Side-chain swaps in a minibinder for glucose-specific enzyme IIA

A histidine on a strand, with hydrophobic side chains and acidic loops nearby, marks this site on the glucose-specific phosphotransferase enzyme IIA component from Actinomycetota. All structures and binding outcomes here are computed, not measured.

Target sequence: MSNTSVLAPVAGRAVPLSDVPDPVFSAGMVGYGAAVDPPREVIDAVAPVAGKVLKLMPHAYVIMTPDNVGVLVHLGLDTVALDGEGFTTHVSQGDDVAAGQKVITYDVPAIEAKGLNPIVPVVVMDQRDAEAITPAEAVLEGAVIAHGDGLFIAAT

Starting binder, 63 residues: MKIYKFKSLKELLKFNKALEIFAFYGLDMDNDDDEGGEPFEVDSKGIRYKMFKKKGIIYVIKL

Predicted structure:
Amino acid sequence: MSNTSVLAPVAGRAVPLSDVPDPVFSAGMVGYGAAVDPPREVIDAVAPVAGKVLKLMPHAYVIMTPDNVGVLVHLGLDTVALDGEGFTTHVSQGDDVAAGQKVITYDVPAIEAKGLNPIVPVVVMDQRDAEAITPAEAVLEGAVIAHGDGLFIAAT
Amino acid sequence: MKIYKFKSLKELLKFNKALEIFAFYGLDMDNDDDEGGEPFEVDSKGIRYKMFKKKGIIYVIKL
Repeated sequence: MSNTSVLAPVAGRAVPLSDVPDPVFSAGMVGYGAAVDPPREVIDAVAPVAGKVLKLMPHAYVIMTPDNVGVLVHLGLDTVALDGEGFTTHVSQGDDVAAGQKVITYDVPAIEAKGLNPIVPVVVMDQRDAEAITPAEAVLEGAVIAHGDGLFIAAT
Repeated sequence: MKIYKFKSLKELLKFNKALEIFAFYGLDMDNDDDEGGEPFEVDSKGIRYKMFKKKGIIYVIKL
């Protein structure tokens, strides 16, 4: 029984998950958490928790904590369709990473130029209980957040 | 029961985005064969899926 502190992987405006304009995320179909709407510039996306890089593609990653909590960071919506364009990875699948460690450089303007929404959902995979997620005040207020600030706490 | 085949996550995305994310999370994209996990529901509407890979192909079974 523990709480997992999930950090913002990117800077930007904190957004409640329910406001993500994609029902796969906003309806909790793959898990619950929050989102960040990033500034329109080239930014680094960092590990939201310490752990192992369980899954890695140019546009998305899952970090697995030692307590088997899988946290998905998805850079933009539908961005798998870009086949890695706009993304540069800095780690390998299977690596151990610290919270705040750089994972992917995200070219937000390039994504937006392709007509895709650059918002970044951050969810605990397979979390079926929205009440297990306690969003940070910045999420509830729609405030600006820096990468490495607390985004939400997940009860596990 | 229906069986669907996909050569990539990109093709699976066109079919169903939630399933694409579950495949990304649940299957080893670096291995041509993966038995996958237990059947699961998407969106709690009672429709269950099972996924696996064989010879590089992603199989999705709608139960």

The binder meets the target mainly through helix 2, helped by helix 1 and a loop. Each trial is compared with the parent sequence, the best design up to that point.

1. Problem: Would Y25E give me a better binder than I have now? Solution: No, it is predicted to be worse. In helix 2, binder Y25 rests against target L54, V62 and M125, while the glutamate variant cannot be placed reliably. A short, charged side chain probably suits these hydrophobic strands poorly. The parent sequence stays.

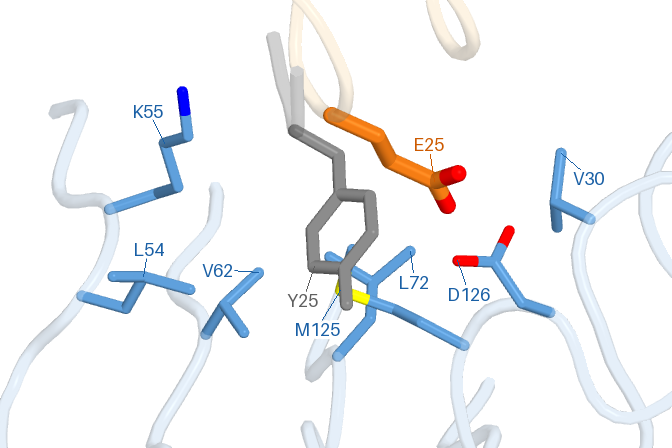
Y25E, with the old side chain gray, the new one orange, and target residues including L54, V62 and M125 blue. Here and below, any dashes link polar atoms that lie close in one sampled model; a bond that most other predictions lack is treated as absent in the text.

2. Problem: What is the impact of E20Y/F22K on binding strength? Solution: Predicted strength increases. Both swaps lie in helix 2. Binder Y20 keeps the glutamate's contact with target V80, lies against H74, and hydrogen-bonds to H59 and H74. Position 22 trades packing against target V30 for a salt bridge to D126. Binder K10 also reaches target V80, and binder I21 reaches target L72 and M125. Neither swap can be credited alone, and both are carried forward.

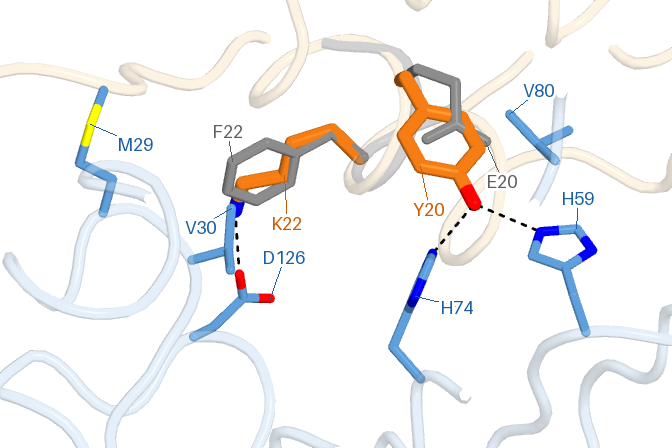
E20Y/F22K with target V30, H59, H74, V80 and D126.

3. Problem: Does G26H/D30N tend to improve or spoil binding? Solution: It tends to improve modelled binding. Binder H26 in helix 2 only grazes the target, as glycine does. In the loop, binder N30 turns a faint contact with target Q93 into a hydrogen bond, and binder D28 bonds there too. The backbone hydrogen bond to target K55 passes from binder L27 to Y25. Better loop anchoring may explain the gain, though neither swap is isolated. Both join the parent sequence.

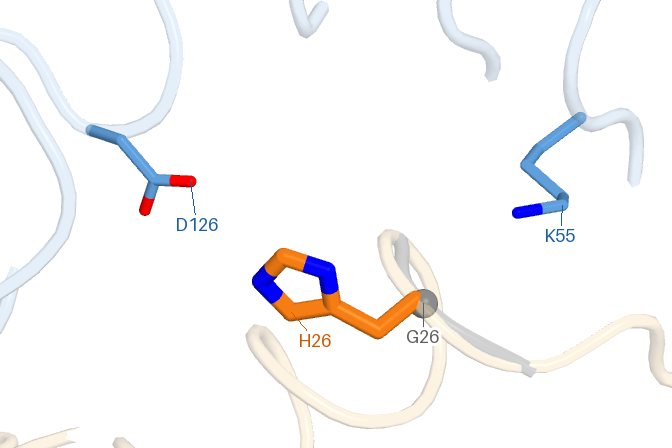
G26H beside target K55 and D126.

4. Problem: Would ordering K22L get me a better binder? Solution: No, the prediction is a roughly equivalent one. Leucine gives up the lysine's salt bridge to target D126 and leans on V30, while binder I21 loses target M125. The gain and losses may cancel. The binder keeps K22.

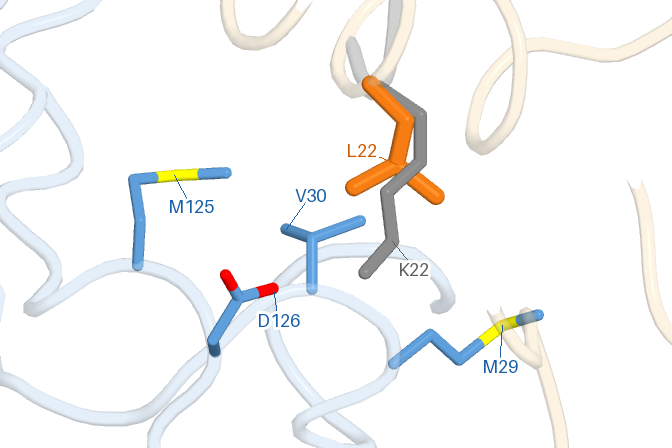
K22L among target M29, V30, M125 and D126.

5. Problem: How does K22R affect binding strength? Solution: Computed strength decreases. Arginine keeps the salt bridge to target D126, touches V30 and hydrogen-bonds to the M29 backbone, but also approaches the target's positively charged R128. That repulsion may outweigh the added contacts. The backbone bond to target K55 also shifts back from binder Y25 to L27. The swap is dropped.

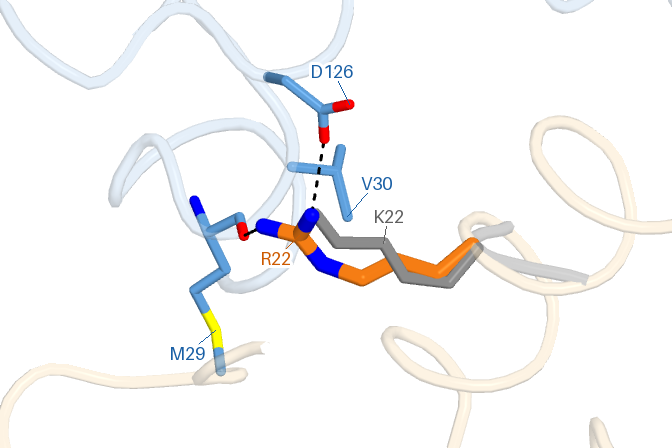
K22R near target M29, V30 and D126.

6. Problem: Is L9E/K10M likely to help or harm binding? Solution: It is predicted to harm it greatly. In helix 1, binder L9 covers target M57, whereas glutamate finds no lasting partner. Binder K10 contacts target A81 and pairs with D83, whereas uncharged methionine merely brushes V80. Binder Y20 also loses its hydrogen bonds to the target histidines. New contacts with target M29 and D126 apparently cannot compensate. Either swap could be responsible, and neither is kept.

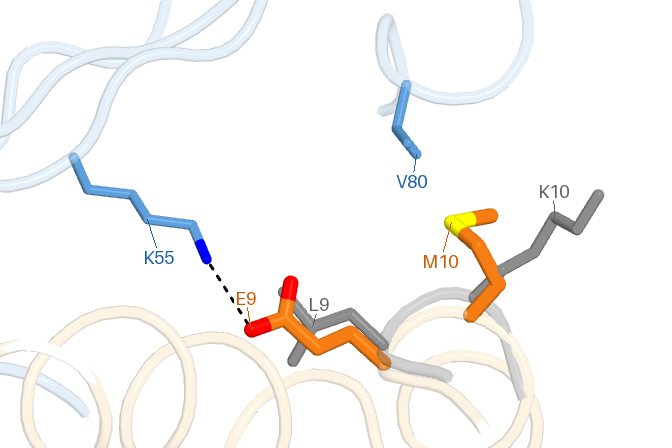
L9E/K10M with target K55 and V80, the old binder overlaid on the new pose.

7. Problem: Would K22F give me a better binder than the parent sequence? Solution: Yes, a better one is predicted. The salt bridge to target D126 gives way to a ring lying against V30 and M125. Binder F24 also gains target L56, and binder K45 gains target M29. Since leucine brings no benefit here, a broad aromatic face seems to matter more than hydrophobicity alone. The binder now carries F22.

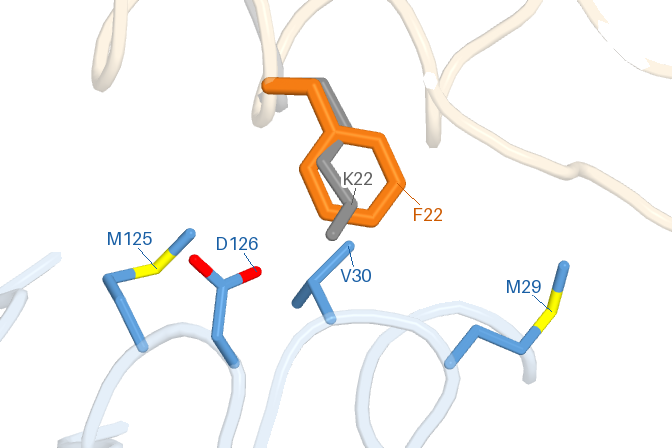
K22F with target M29, V30, M125 and D126.

8. Problem: What does A18Y/F22W/S44L do to binding strength? Solution: Modelled strength increases. In helix 2, binder A18 touches target V24, while the larger tyrosine reaches M29 and V30. Binder W22 keeps target V30 and M125 and adds D126. Position 44, in binder strand 2, only skims target M29 with either side chain. The newly gained contacts of binder F24 and K45 disappear. Larger rings plausibly cover the target's loops better, but this trial cannot apportion credit. All three swaps are kept.

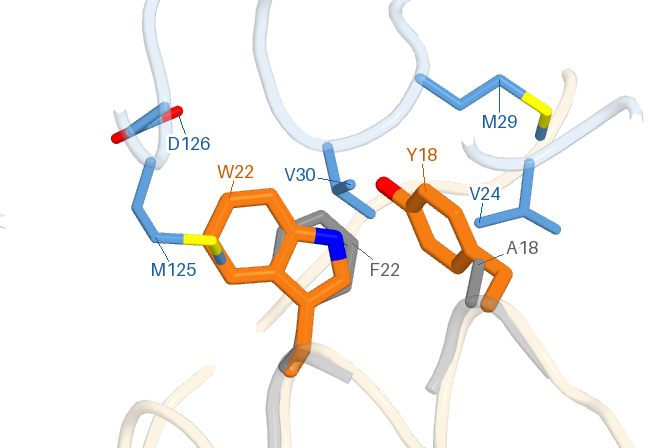
A18Y/F22W against target V24, M29, V30, M125 and D126.

9. Problem: Does W22F tend to improve or spoil binding? Solution: It tends to spoil predicted binding. Both rings contact target V30, M125 and D126, so the partners alone do not explain the difference. Tryptophan may cover them more fully. This reversal isolates a benefit from binder W22, which stays.

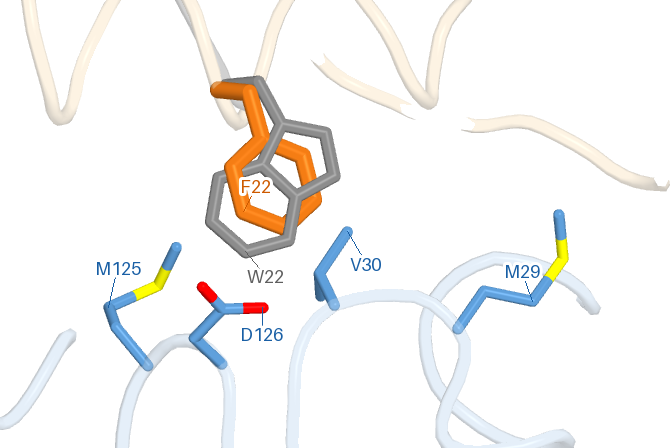
W22F beside target M29, V30, M125 and D126.

10. Problem: Would ordering L13A give me a better binder? Solution: Yes, it is expected to be better. In helix 1, binder L13 presses against target D78 and V80, while alanine hardly reaches V80. Binder K17 also loses packing against target D22 and V24. These losses do not explain the gain, although removing hydrophobic bulk beside a charged aspartate might help. Alanine enters the parent sequence.

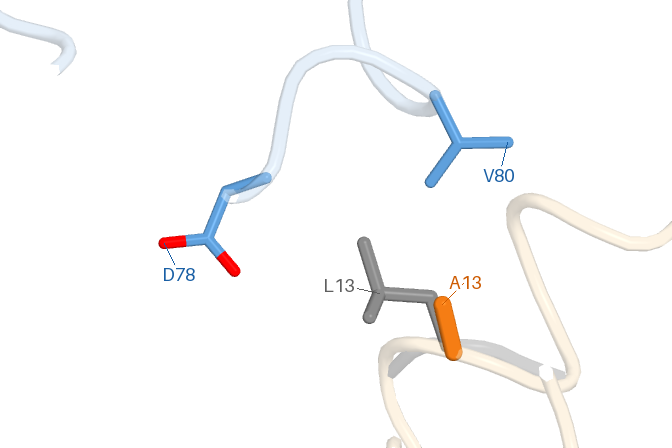
L13A next to target D78 and V80.

11. Problem: What is the impact of Y18F/Y20G on binding strength? Solution: Predicted strength is essentially unaffected. Binder F18 keeps target M29 and V30 and adds V24, while glycine surrenders the tyrosine's contacts with target H59, H74 and V80. Binder I21 loses target L72 and M125, but binder L9 and K17 gain packing. The changes may offset each other, or the histidine bonds may be worth little. The parent sequence stays.

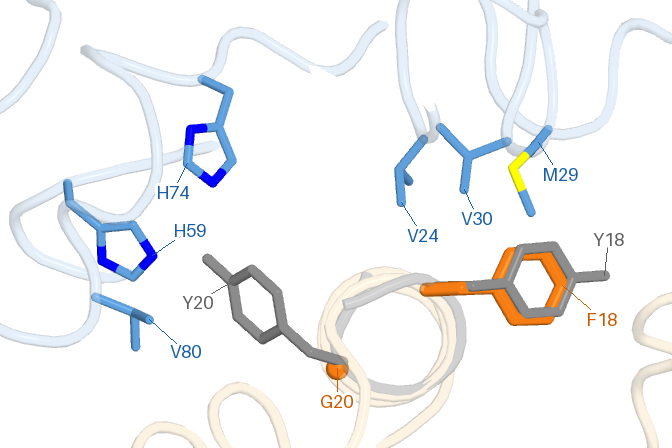
Y18F/Y20G with target V24, M29, V30, H59, H74 and V80.

12. Problem: Is K10R/Y18W likely to help or harm binding? Solution: It harms computed binding. Binder R10 reproduces the lysine's contacts, including the hydrogen bond to the target A81 backbone and the salt bridge to D83. Binder W18 keeps target M29 and bonds to its backbone but loses V30, while binder L44 settles against target M29. Losing target V30 may be the cost, though arginine could also contribute. Neither swap is kept.

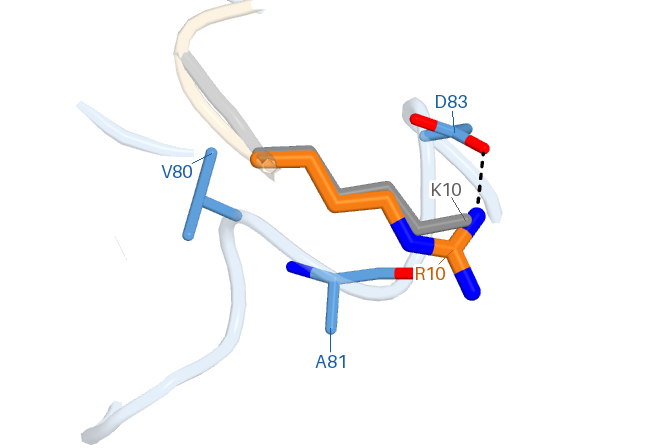
K10R near target V80, A81 and D83.

13. Problem: Would F24I give me a better binder? Solution: No, it is modelled as about equivalent. In helix 2, binder F24 spans target K55, M57, A60, Y61, V62 and L72, of which isoleucine retains only M57. Binder N30 gains packing against target Q93. The contacts do not explain why so much lost packing is tolerated. Phenylalanine remains.

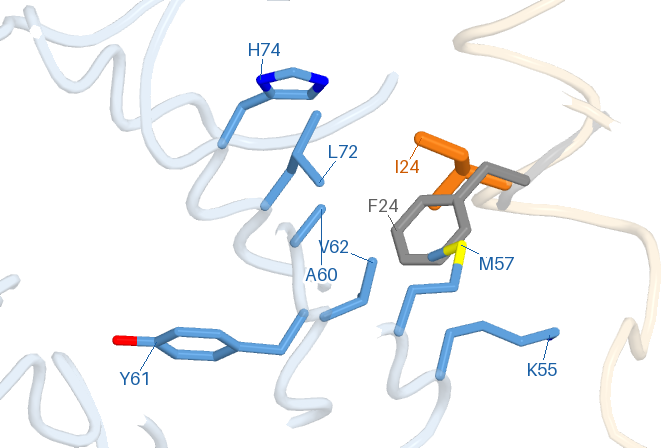
F24I among target K55, M57, A60, Y61, V62 and L72.

14. Problem: How does I21S affect binding strength? Solution: Predicted strength falls sharply. From helix 2, binder I21 nestles among target F25, V30, L72 and M125. Serine makes only glancing contact with target V24, V30 and M125. Its small, polar side chain probably leaves a gap in the hydrophobic centre of the interface. The swap is dropped.

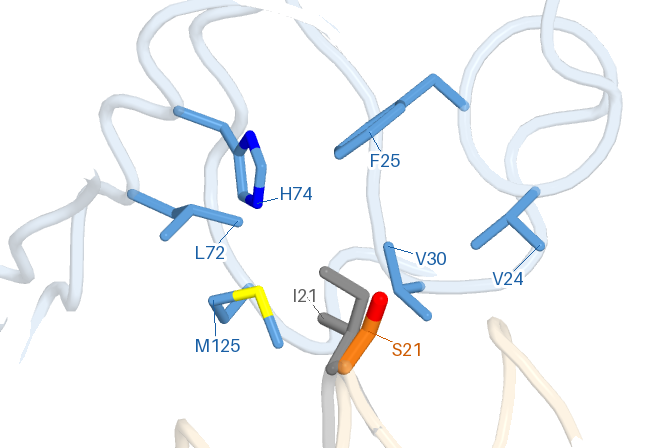
I21S with target V24, F25, V30, L72 and M125.

15. Problem: Does K17R tend to improve or spoil binding? Solution: It seems to do neither in the prediction. Binder K17 in helix 2 forms salt bridges with target D22 and D78, while arginine pairs only with D22. Keeping a positive charge near these acidic loops may be enough. The parent sequence retains lysine.

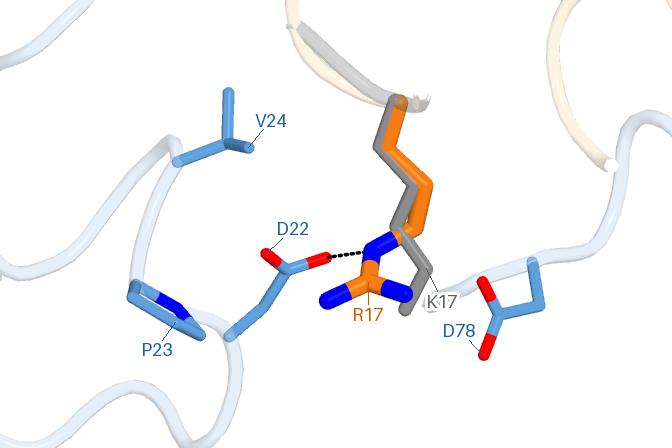
K17R beside target D22, P23, V24 and D78.

16. Problem: Would ordering Y25F/L27P give me a better binder? Solution: No, it is predicted to be far worse. Binder F25 keeps the tyrosine's packing against target L54, V62, M64 and M125, but the backbone hydrogen bond to K55 disappears. Loop position 27 goes from grazing target K55 to grazing L54, and binder D28 and N30 lose their hydrogen bonds to target Q93. Proline, rigid and lacking a backbone NH, may distort the loop, though the missing tyrosine hydroxyl could also matter. Neither swap is kept.

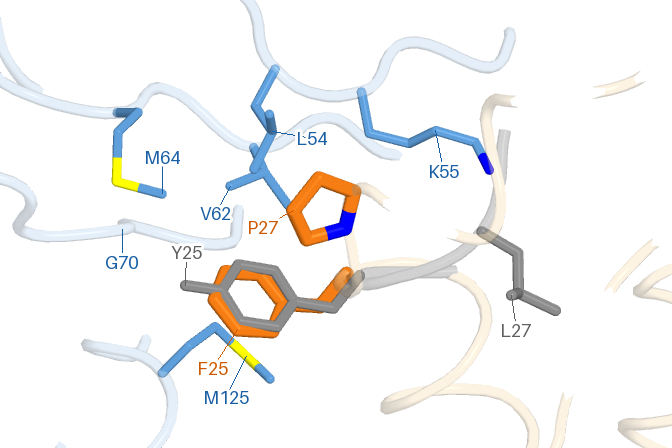
Y25F/L27P with target L54, K55, V62, M64, G70 and M125.

The best design overall comes from trial 10 and is predicted to bind far better than the start. It carries L13A/A18Y/E20Y/F22W/G26H/D30N/S44L.

Final sequence: MKIYKFKSLKELAKFNKYLYIWAFYHLDMNNDDDEGGEPFEVDLKGIRYKMFKKKGIIYVIKL

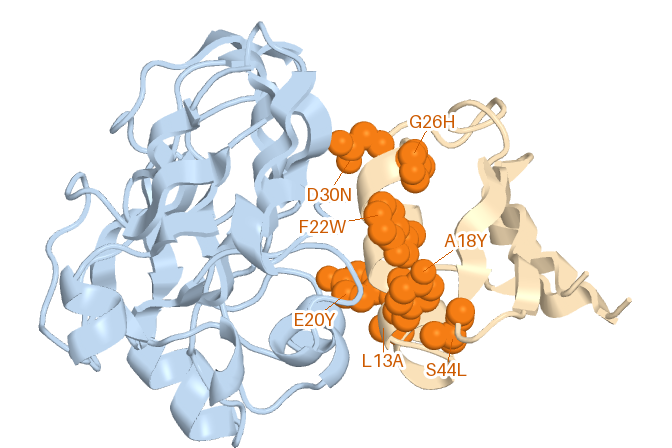
The whole final complex, with the target pale blue, the binder pale orange, and side chains that differ from the start as orange spheres.

What does this target want from a binder? The predictions favor a hydrophobic face on helix 2, with isoleucine at 21, tryptophan at 22 and tyrosine at 25 gathered around target M125. They also favor a small alanine at 13. Binder L9, K10, Y18 and a loop that hydrogen-bonds to target Q93 look useful, though the evidence comes only from combined swaps. There is more latitude at 17 (lysine or arginine) and 24 (phenylalanine or isoleucine). Binder Y20 reaches the target's histidines, yet glycine is tolerated there alongside Y18F.

The predictions argue against serine at 21, arginine at 22 and glutamate at 25, and against the pairs L9E/K10M, K10R/Y18W and Y25F/L27P.